The target was the large polyvalent protein associated domain-containing protein from Desulfovibrio.

Target sequence: MEDANGIYYYPNPSLPQVRVYVRRAEDGTIEFRMWDAEHDEVWEKHGWISMDVVNAAIELFGTERGDNWHPEAIYDASVAEALLQDKERK

Starting nanobody sequence (numbered sequentially, not by an antibody scheme): EVQLVESGGGLVQPGGSLRLSCAASGSTFSAFATAWYRQAPGKGRELVAGILTYRFISYADSVKGRFTISRDNAKNTLYLQMNSLRPEDTAVYYCAFLYPSEDGKSAKAYWGQGTLVTVSS

The predicted pose of the binder on its target:
Amino acid sequence: MEDANGIYYYPNPSLPQVRVYVRRAEDGTIEFRMWDAEHDEVWEKHGWISMDVVNAAIELFGTERGDNWHPEAIYDASVAEALLQDKERK
Amino acid sequence: EVQLVESGGGLVQPGGSLRLSCAASGSTFSAFATAWYRQAPGKGRELVAGILTYRFISYADSVKGRFTISRDNAKNTLYLQMNSLRPEDTAVYYCAFLYPSEDGKSAKAYWGQGTLVTVSS
């Protein structure tokens, strides 16, 4: 999906008010930015974060921890790479 | 620098309840992740519960259904409500907050000093 803020996906399709925007930083790494229609301050307060920040959170939560969510299910590098590669093909 | 201070620990009988608090000197909303850990005597530190960003919550299987993590961003405080306590919940409980750097390229974790919870008859 794409809008004026850029390319994004829904980390949970049942919660379409939450989006994760993706970009490729100047160093070639993937970055993420969360947007929430009900909490618009999250865009400003958290900003763009790298996979290194996501990995730090993974260390806190573990990959098999949590029945509801884990960091890599929310900040999905495979989805982000696919979206960015599709855009960049043009 | 962010300082975290835990409180609310104590001695409680099995089946009892406690509410832990972690007061932060920095914004809880700005933390990318906030969590409670515990360390029982002679064991490693383990995750109890955590909040990713502001809304994505995870629990260790051993506490699921008994413990509830929450936070009050107006008071910059993270909470752990512990119900149906068992002797195996005896541990020093620590809070941890993870903050991204200004450029979003790295993160730094801050830890509290711990509060002791003892569950014993």

All structures and binding outcomes here were computed, with no measurements behind them.

Introducing L52R and G104R was predicted to lower binding relative to the starting design, which remained the current lead. In CDR2, Arg52 kept the target's Phe61 and Pro71 but lost leucine's contacts with Ile74 and Tyr75. In CDR3, Arg104 added hydrogen bonds to the target backbone at Lys45 and His46 and lay against Trp48 and Ile49. A charge in the hydrophobic patch around position 52 may have outweighed those additions.

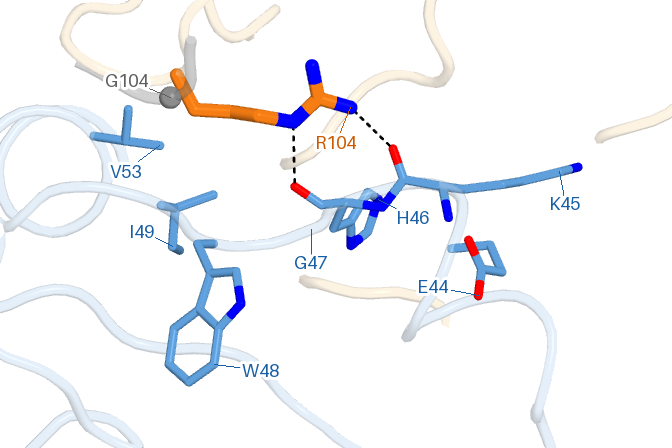
G104R near target Lys45, His46, Trp48 and Ile49, with the old residue gray, the new one orange and the target's residues blue. The close-ups each come from a single predicted structure, whose polar contacts are dashed; the text counts only contacts that most of the models share.

With F56Y and S58T present, the binder's modelled hold on the target tightened, and this variant became the current lead. In CDR2, Tyr56 covered the target's Met34, Trp69 and Ile74 as phenylalanine had. Ser58 had only grazed the target, whereas Thr58 rested against its Phe61, Arg65 and Trp69 and hydrogen-bonded to Arg65 and Asp67. This comparison alone could not assign the gain to either change.

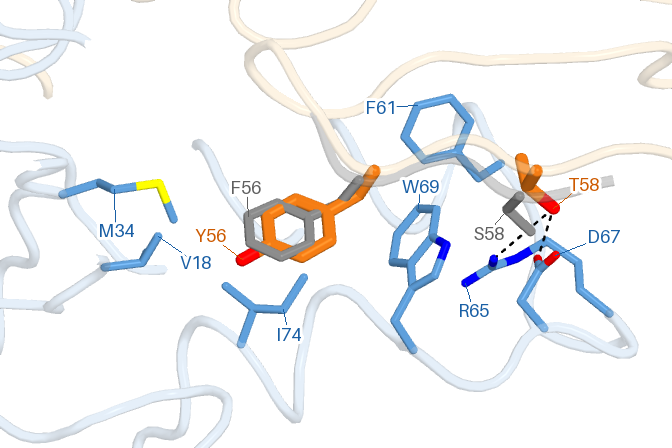
F56Y and S58T among target Met34, Phe61, Arg65, Asp67, Trp69 and Ile74.

Given T53H and T58K, expected binding was about the same, and neither change was kept. His53 in CDR2 formed hydrogen bonds to the target's His46 and Tyr75, while Lys58 made a salt bridge with target Asp67 but lost Arg65. The binder's Phe29 also gave up contacts, so gains and losses may have cancelled.

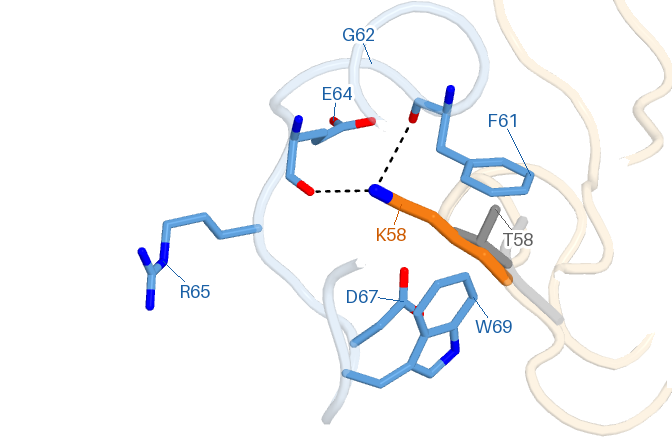
T58K beside target Phe61, Arg65, Asp67 and Trp69.

The variant with R55H and P100F had lower predicted affinity than the current lead and was dropped. In CDR2, His55 touched the target's Val18 but replaced the salt bridge to Asp36 with a hydrogen bond. In CDR3, Phe100 added target His46 to proline's contacts with Ile49 and Val53, while the binder's Phe29 lost its backbone hydrogen bond to that histidine. Either the lost charge or the added bulk could have been responsible.

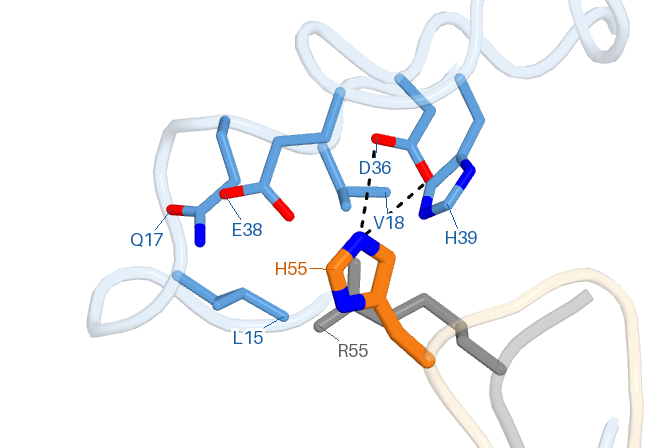
R55H beside target Val18, Asp36 and Glu38.

Introducing L52K and L98Q was predicted to lower binding sharply, so the current lead stood. Leu52 had sat against the target's Phe61, Trp69 and Pro71, and Leu98 in CDR3 against its Ala56 and Ala57. The variant could not be placed reliably on the target, leaving its contacts unknown. Polar side chains plausibly suited these nonpolar surfaces poorly.

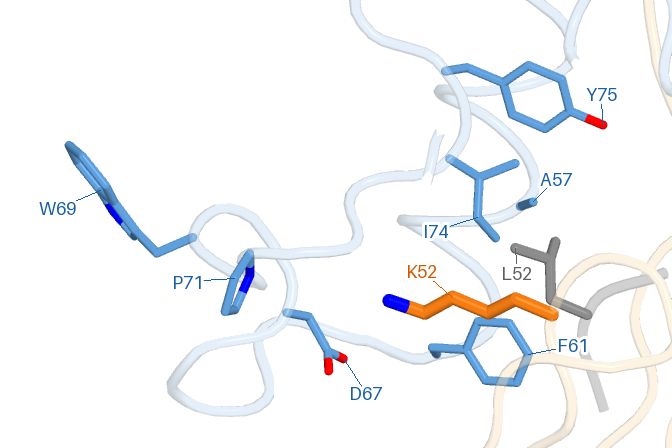
L52K with target Phe61, Trp69, Pro71 and Ile74.

With T58S alone, the binder's predicted grip held steady, and the current lead kept Thr58. Serine's hydroxyl preserved the hydrogen bonds to the target's Arg65 and Asp67, although contact with Phe61 disappeared. Since this reversal cost so little, the earlier gain probably came mainly from F56Y, despite its unchanged contacts.

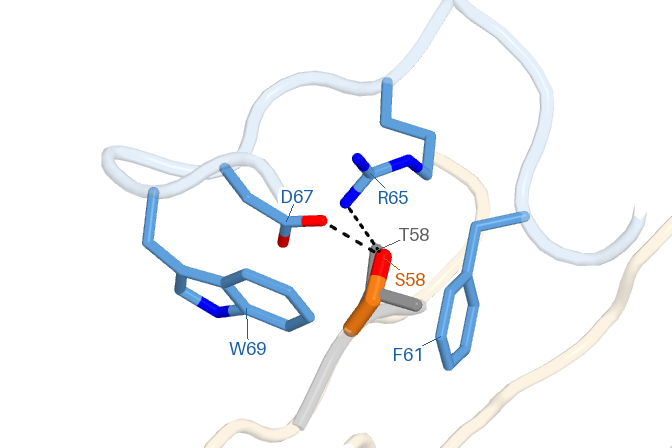
T58S next to target Phe61, Arg65, Asp67 and Trp69.

Given F32L, binding was expected to improve, and the variant became the current lead. In CDR1, Phe32 had touched the target's Ile49, Val53, Ala57 and Tyr75, whereas Leu32 met only His46. Elsewhere, binder Ser30 gained target Lys45 and binder Leu52 gained target Ile74 and Tyr75, while binder Phe29 lost its packing. The smaller side chain may have let the loops settle differently, but its own contacts did not explain the gain.

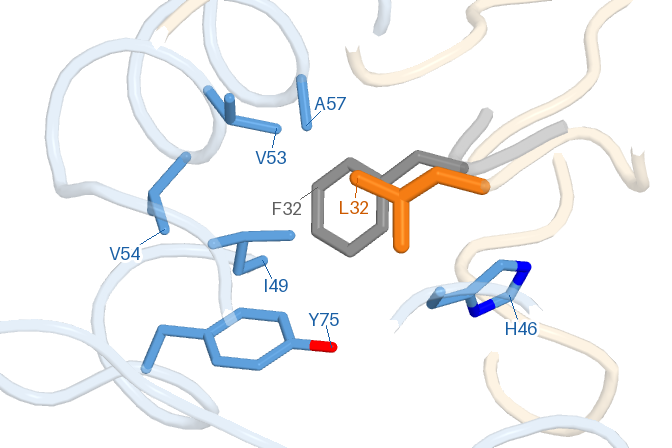
F32L among target His46, Ile49, Val53, Ala57 and Tyr75.

The variant carrying L52G and G104S had far lower computed affinity and was discarded. Leu52 had contacted the target's Phe61, Trp69, Pro71, Ile74 and Tyr75, a patch that glycine scarcely reached. Ser104 kept the backbone pairing with target Ser50 and added contacts to His46 and Ile49. Leaving the hydrophobic patch unfilled seemed the likelier cause, though neither change was isolated.

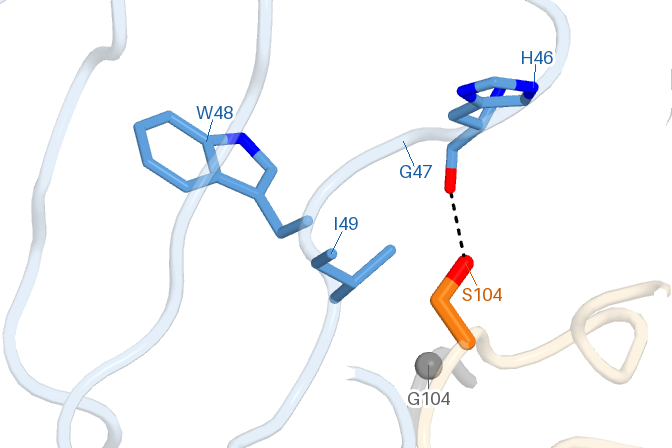
G104S alongside target His46, Gly47, Trp48 and Ile49.

Introducing F29S and A35M, both in CDR1, was predicted to raise binding, and both entered the current lead. Phe29 had by then no stable contact, whereas Ser29 touched the target's Lys45 and hydrogen-bonded through its backbone to His46. Met35 extended alanine's contact with target Leu60 to Phe61. Either a better-seated loop or fuller hydrophobic coverage could have helped.

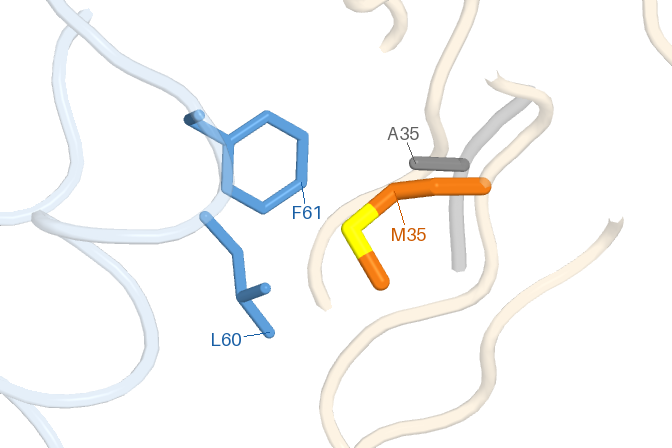
A35M beside target Leu60 and Phe61.

With S29P and R55P present, the binder's modelled hold loosened, and the pair was set aside. Pro29 lost the target's Lys45 and His46, although the binder's Ser30 picked them up. Pro55 gave up arginine's salt bridges to target Asp36 and Glu38 and its packing against Leu15 and Val18. Lost charge pairing would fit the R55H result too, though proline could also have strained either loop.

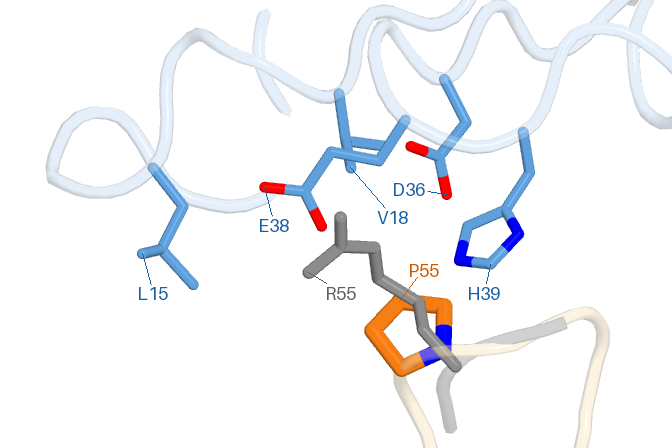
R55P near target Leu15, Val18, Asp36 and Glu38.

Given L52I and A107V, expected binding was greatly diminished, and the current lead stayed. Ile52 kept the target's Phe61 and Trp69 but exchanged Pro71 for Ile74. Val107 in CDR3 reached target Ala56 as well as Val53. The binder's Tyr37, Tyr56 and Ile57 each lost an interaction. Branching near the backbone may have shifted the fit, but these modest differences did not clearly explain so large a drop.

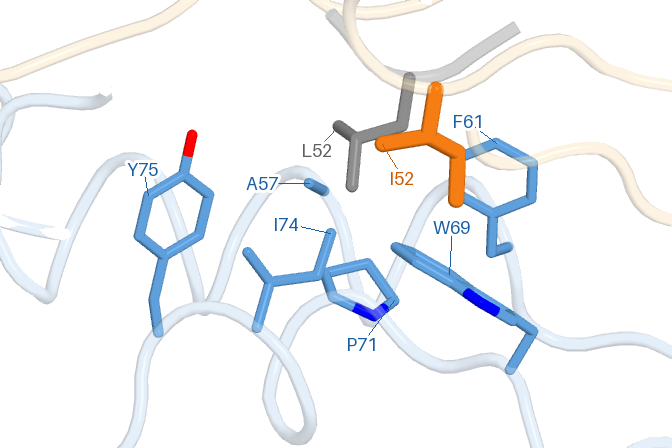
L52I among target Phe61, Trp69, Pro71 and Ile74.

The variant with Y56E and G104L had much lower predicted affinity and was not kept. Glu56 still touched the target's Trp69 and Ile74 but lost Met34, and the binder's Ile57 lost its backbone hydrogen bond to target Trp69. Leu104 kept the bonds to target Ser50 and spread over Gly47, Trp48 and Ile49. Replacing an aromatic ring with a charge on a nonpolar surface was a plausible cost.

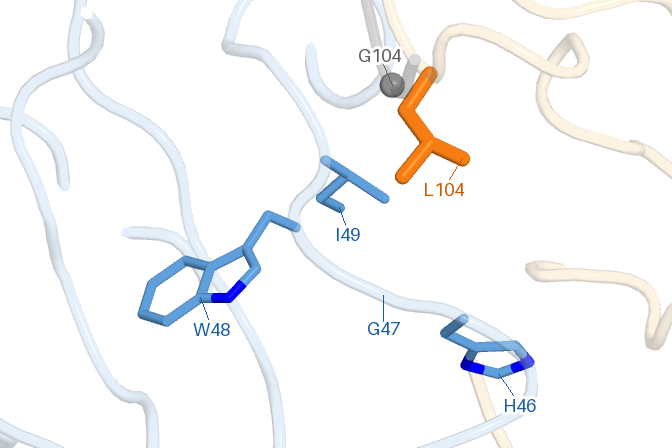
G104L alongside target His46, Gly47, Trp48 and Ile49.

Introducing L32K and Y54P was predicted to weaken binding greatly, and both were dropped. Lys32 kept leucine's contact with the target's Ile49 and added hydrogen bonds to His46 and Tyr75. In CDR2, Pro54 retained target His39 and Val42 but lost Glu41 and His46. Partly burying a charge or constraining the loop with proline may have cost more than the new bonds returned.

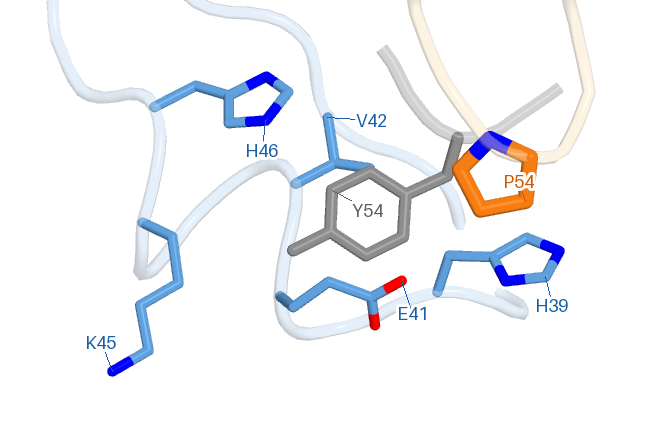
Y54P near target His39, Glu41, Val42 and His46.

With Y54G and Y59R present, the binder's computed hold was about unchanged, and the current lead was retained. Gly54 lost nearly all of tyrosine's contacts, while position 59 only brushed the target's Asp67 with either side chain. The Tyr54 ring therefore appeared dispensable, suggesting that the previous variant had suffered from proline itself or from Lys32.

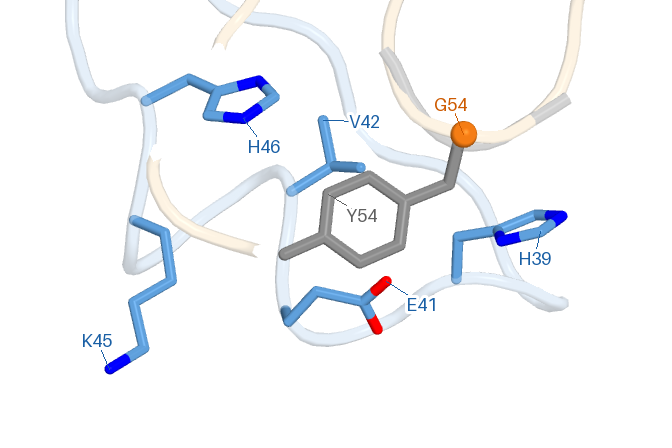
Y54G near target His39, Glu41, Val42 and His46.

Given S30D, expected binding was essentially unaltered, and the change was not adopted. Ser30 in CDR1 had only skimmed the target's Lys45 and His46, whereas Asp30 formed a salt bridge with that lysine. Such a pair may gain little when both charges are already well solvated by water.

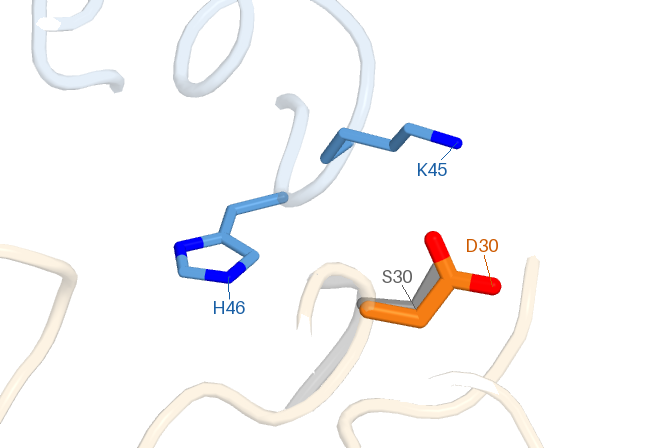
S30D beside target Lys45 and His46.

The variant combining L32K and Y56I had far lower predicted affinity and was rejected. Leu32 had touched the target's Ile49, and Tyr56 its Met34, Trp69 and Ile74, but no dependable binding arrangement emerged for their replacements. Lys32 had again accompanied a large drop, although losing the ring at position 56 could also have contributed.

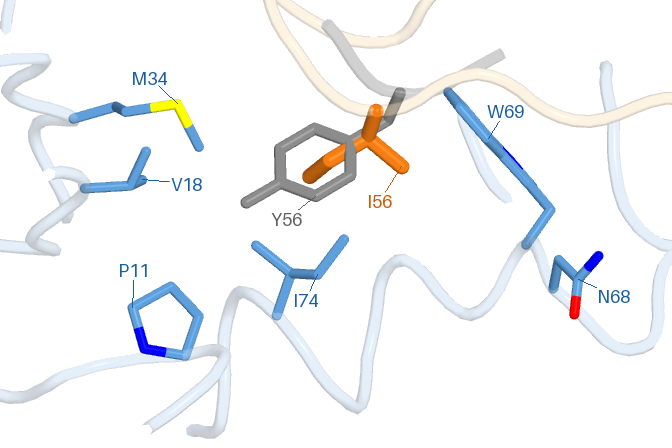
Y56I with target Met34, Trp69 and Ile74.

Introducing Y56S was predicted to lower binding, so Tyr56 stayed. Ser56 touched the target's Trp69 and hydrogen-bonded to its backbone but no longer reached Met34 or Ile74. The binder's Ile57 also lost its backbone hydrogen bond to target Trp69. This single change suggested that a small polar side chain could not replace the ring's broad coverage.

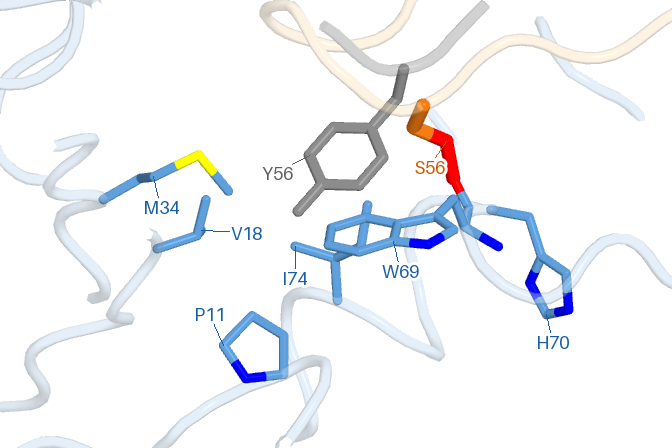
Y56S with target Met34, Trp69 and Ile74.

The best design carried F29S, F32L, A35M, F56Y and S58T. It was predicted to bind far better than the starting nanobody, with a confidently modelled interface.

Final sequence: EVQLVESGGGLVQPGGSLRLSCAASGSTSSALATMWYRQAPGKGRELVAGILTYRYITYADSVKGRFTISRDNAKNTLYLQMNSLRPEDTAVYYCAFLYPSEDGKSAKAYWGQGTLVTVSS

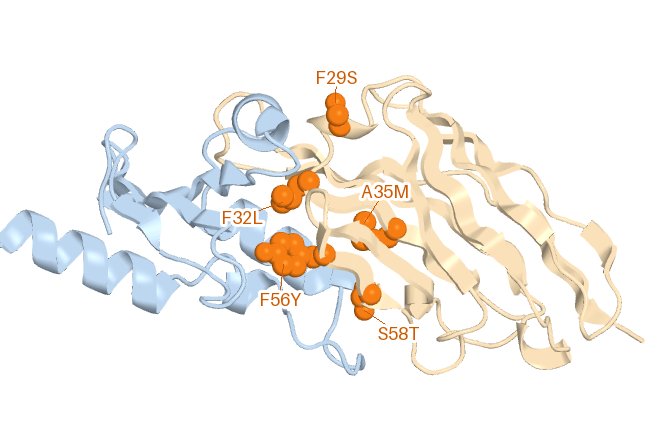
The final complex, with the target pale blue, the binder pale orange and side chains that differ from the start as orange spheres.

The predictions favored a binder that covered the target's hydrophobic surface around Leu60, Phe61, Trp69 and Ile74, using Leu52 and Tyr56 with support from Met35, Tyr37 and Leu98. Every replacement of Leu52, even isoleucine, accompanied a decline, though always alongside another change. Leucine was preferred to phenylalanine at binder position 32, and Ser29 and Met35 helped as a pair.

Among polar contacts, the predictions favored keeping Arg55 opposite the target's Asp36 and Glu38, and Gly104 paired with the backbone of target Ser50. Binder Lys105 formed salt bridges to target Asp27 and Glu31 but was never varied. Binder position 58 accepted threonine or serine, and position 54 seemed not to need its ring. The predictions argued against serine at 56 and, from paired changes only, against charges at 32, 52 or 56, glutamine at 98, side chains at 104 and new prolines in CDR1 or CDR2. Extra hydrogen bonds or salt bridges did not reliably improve predicted binding.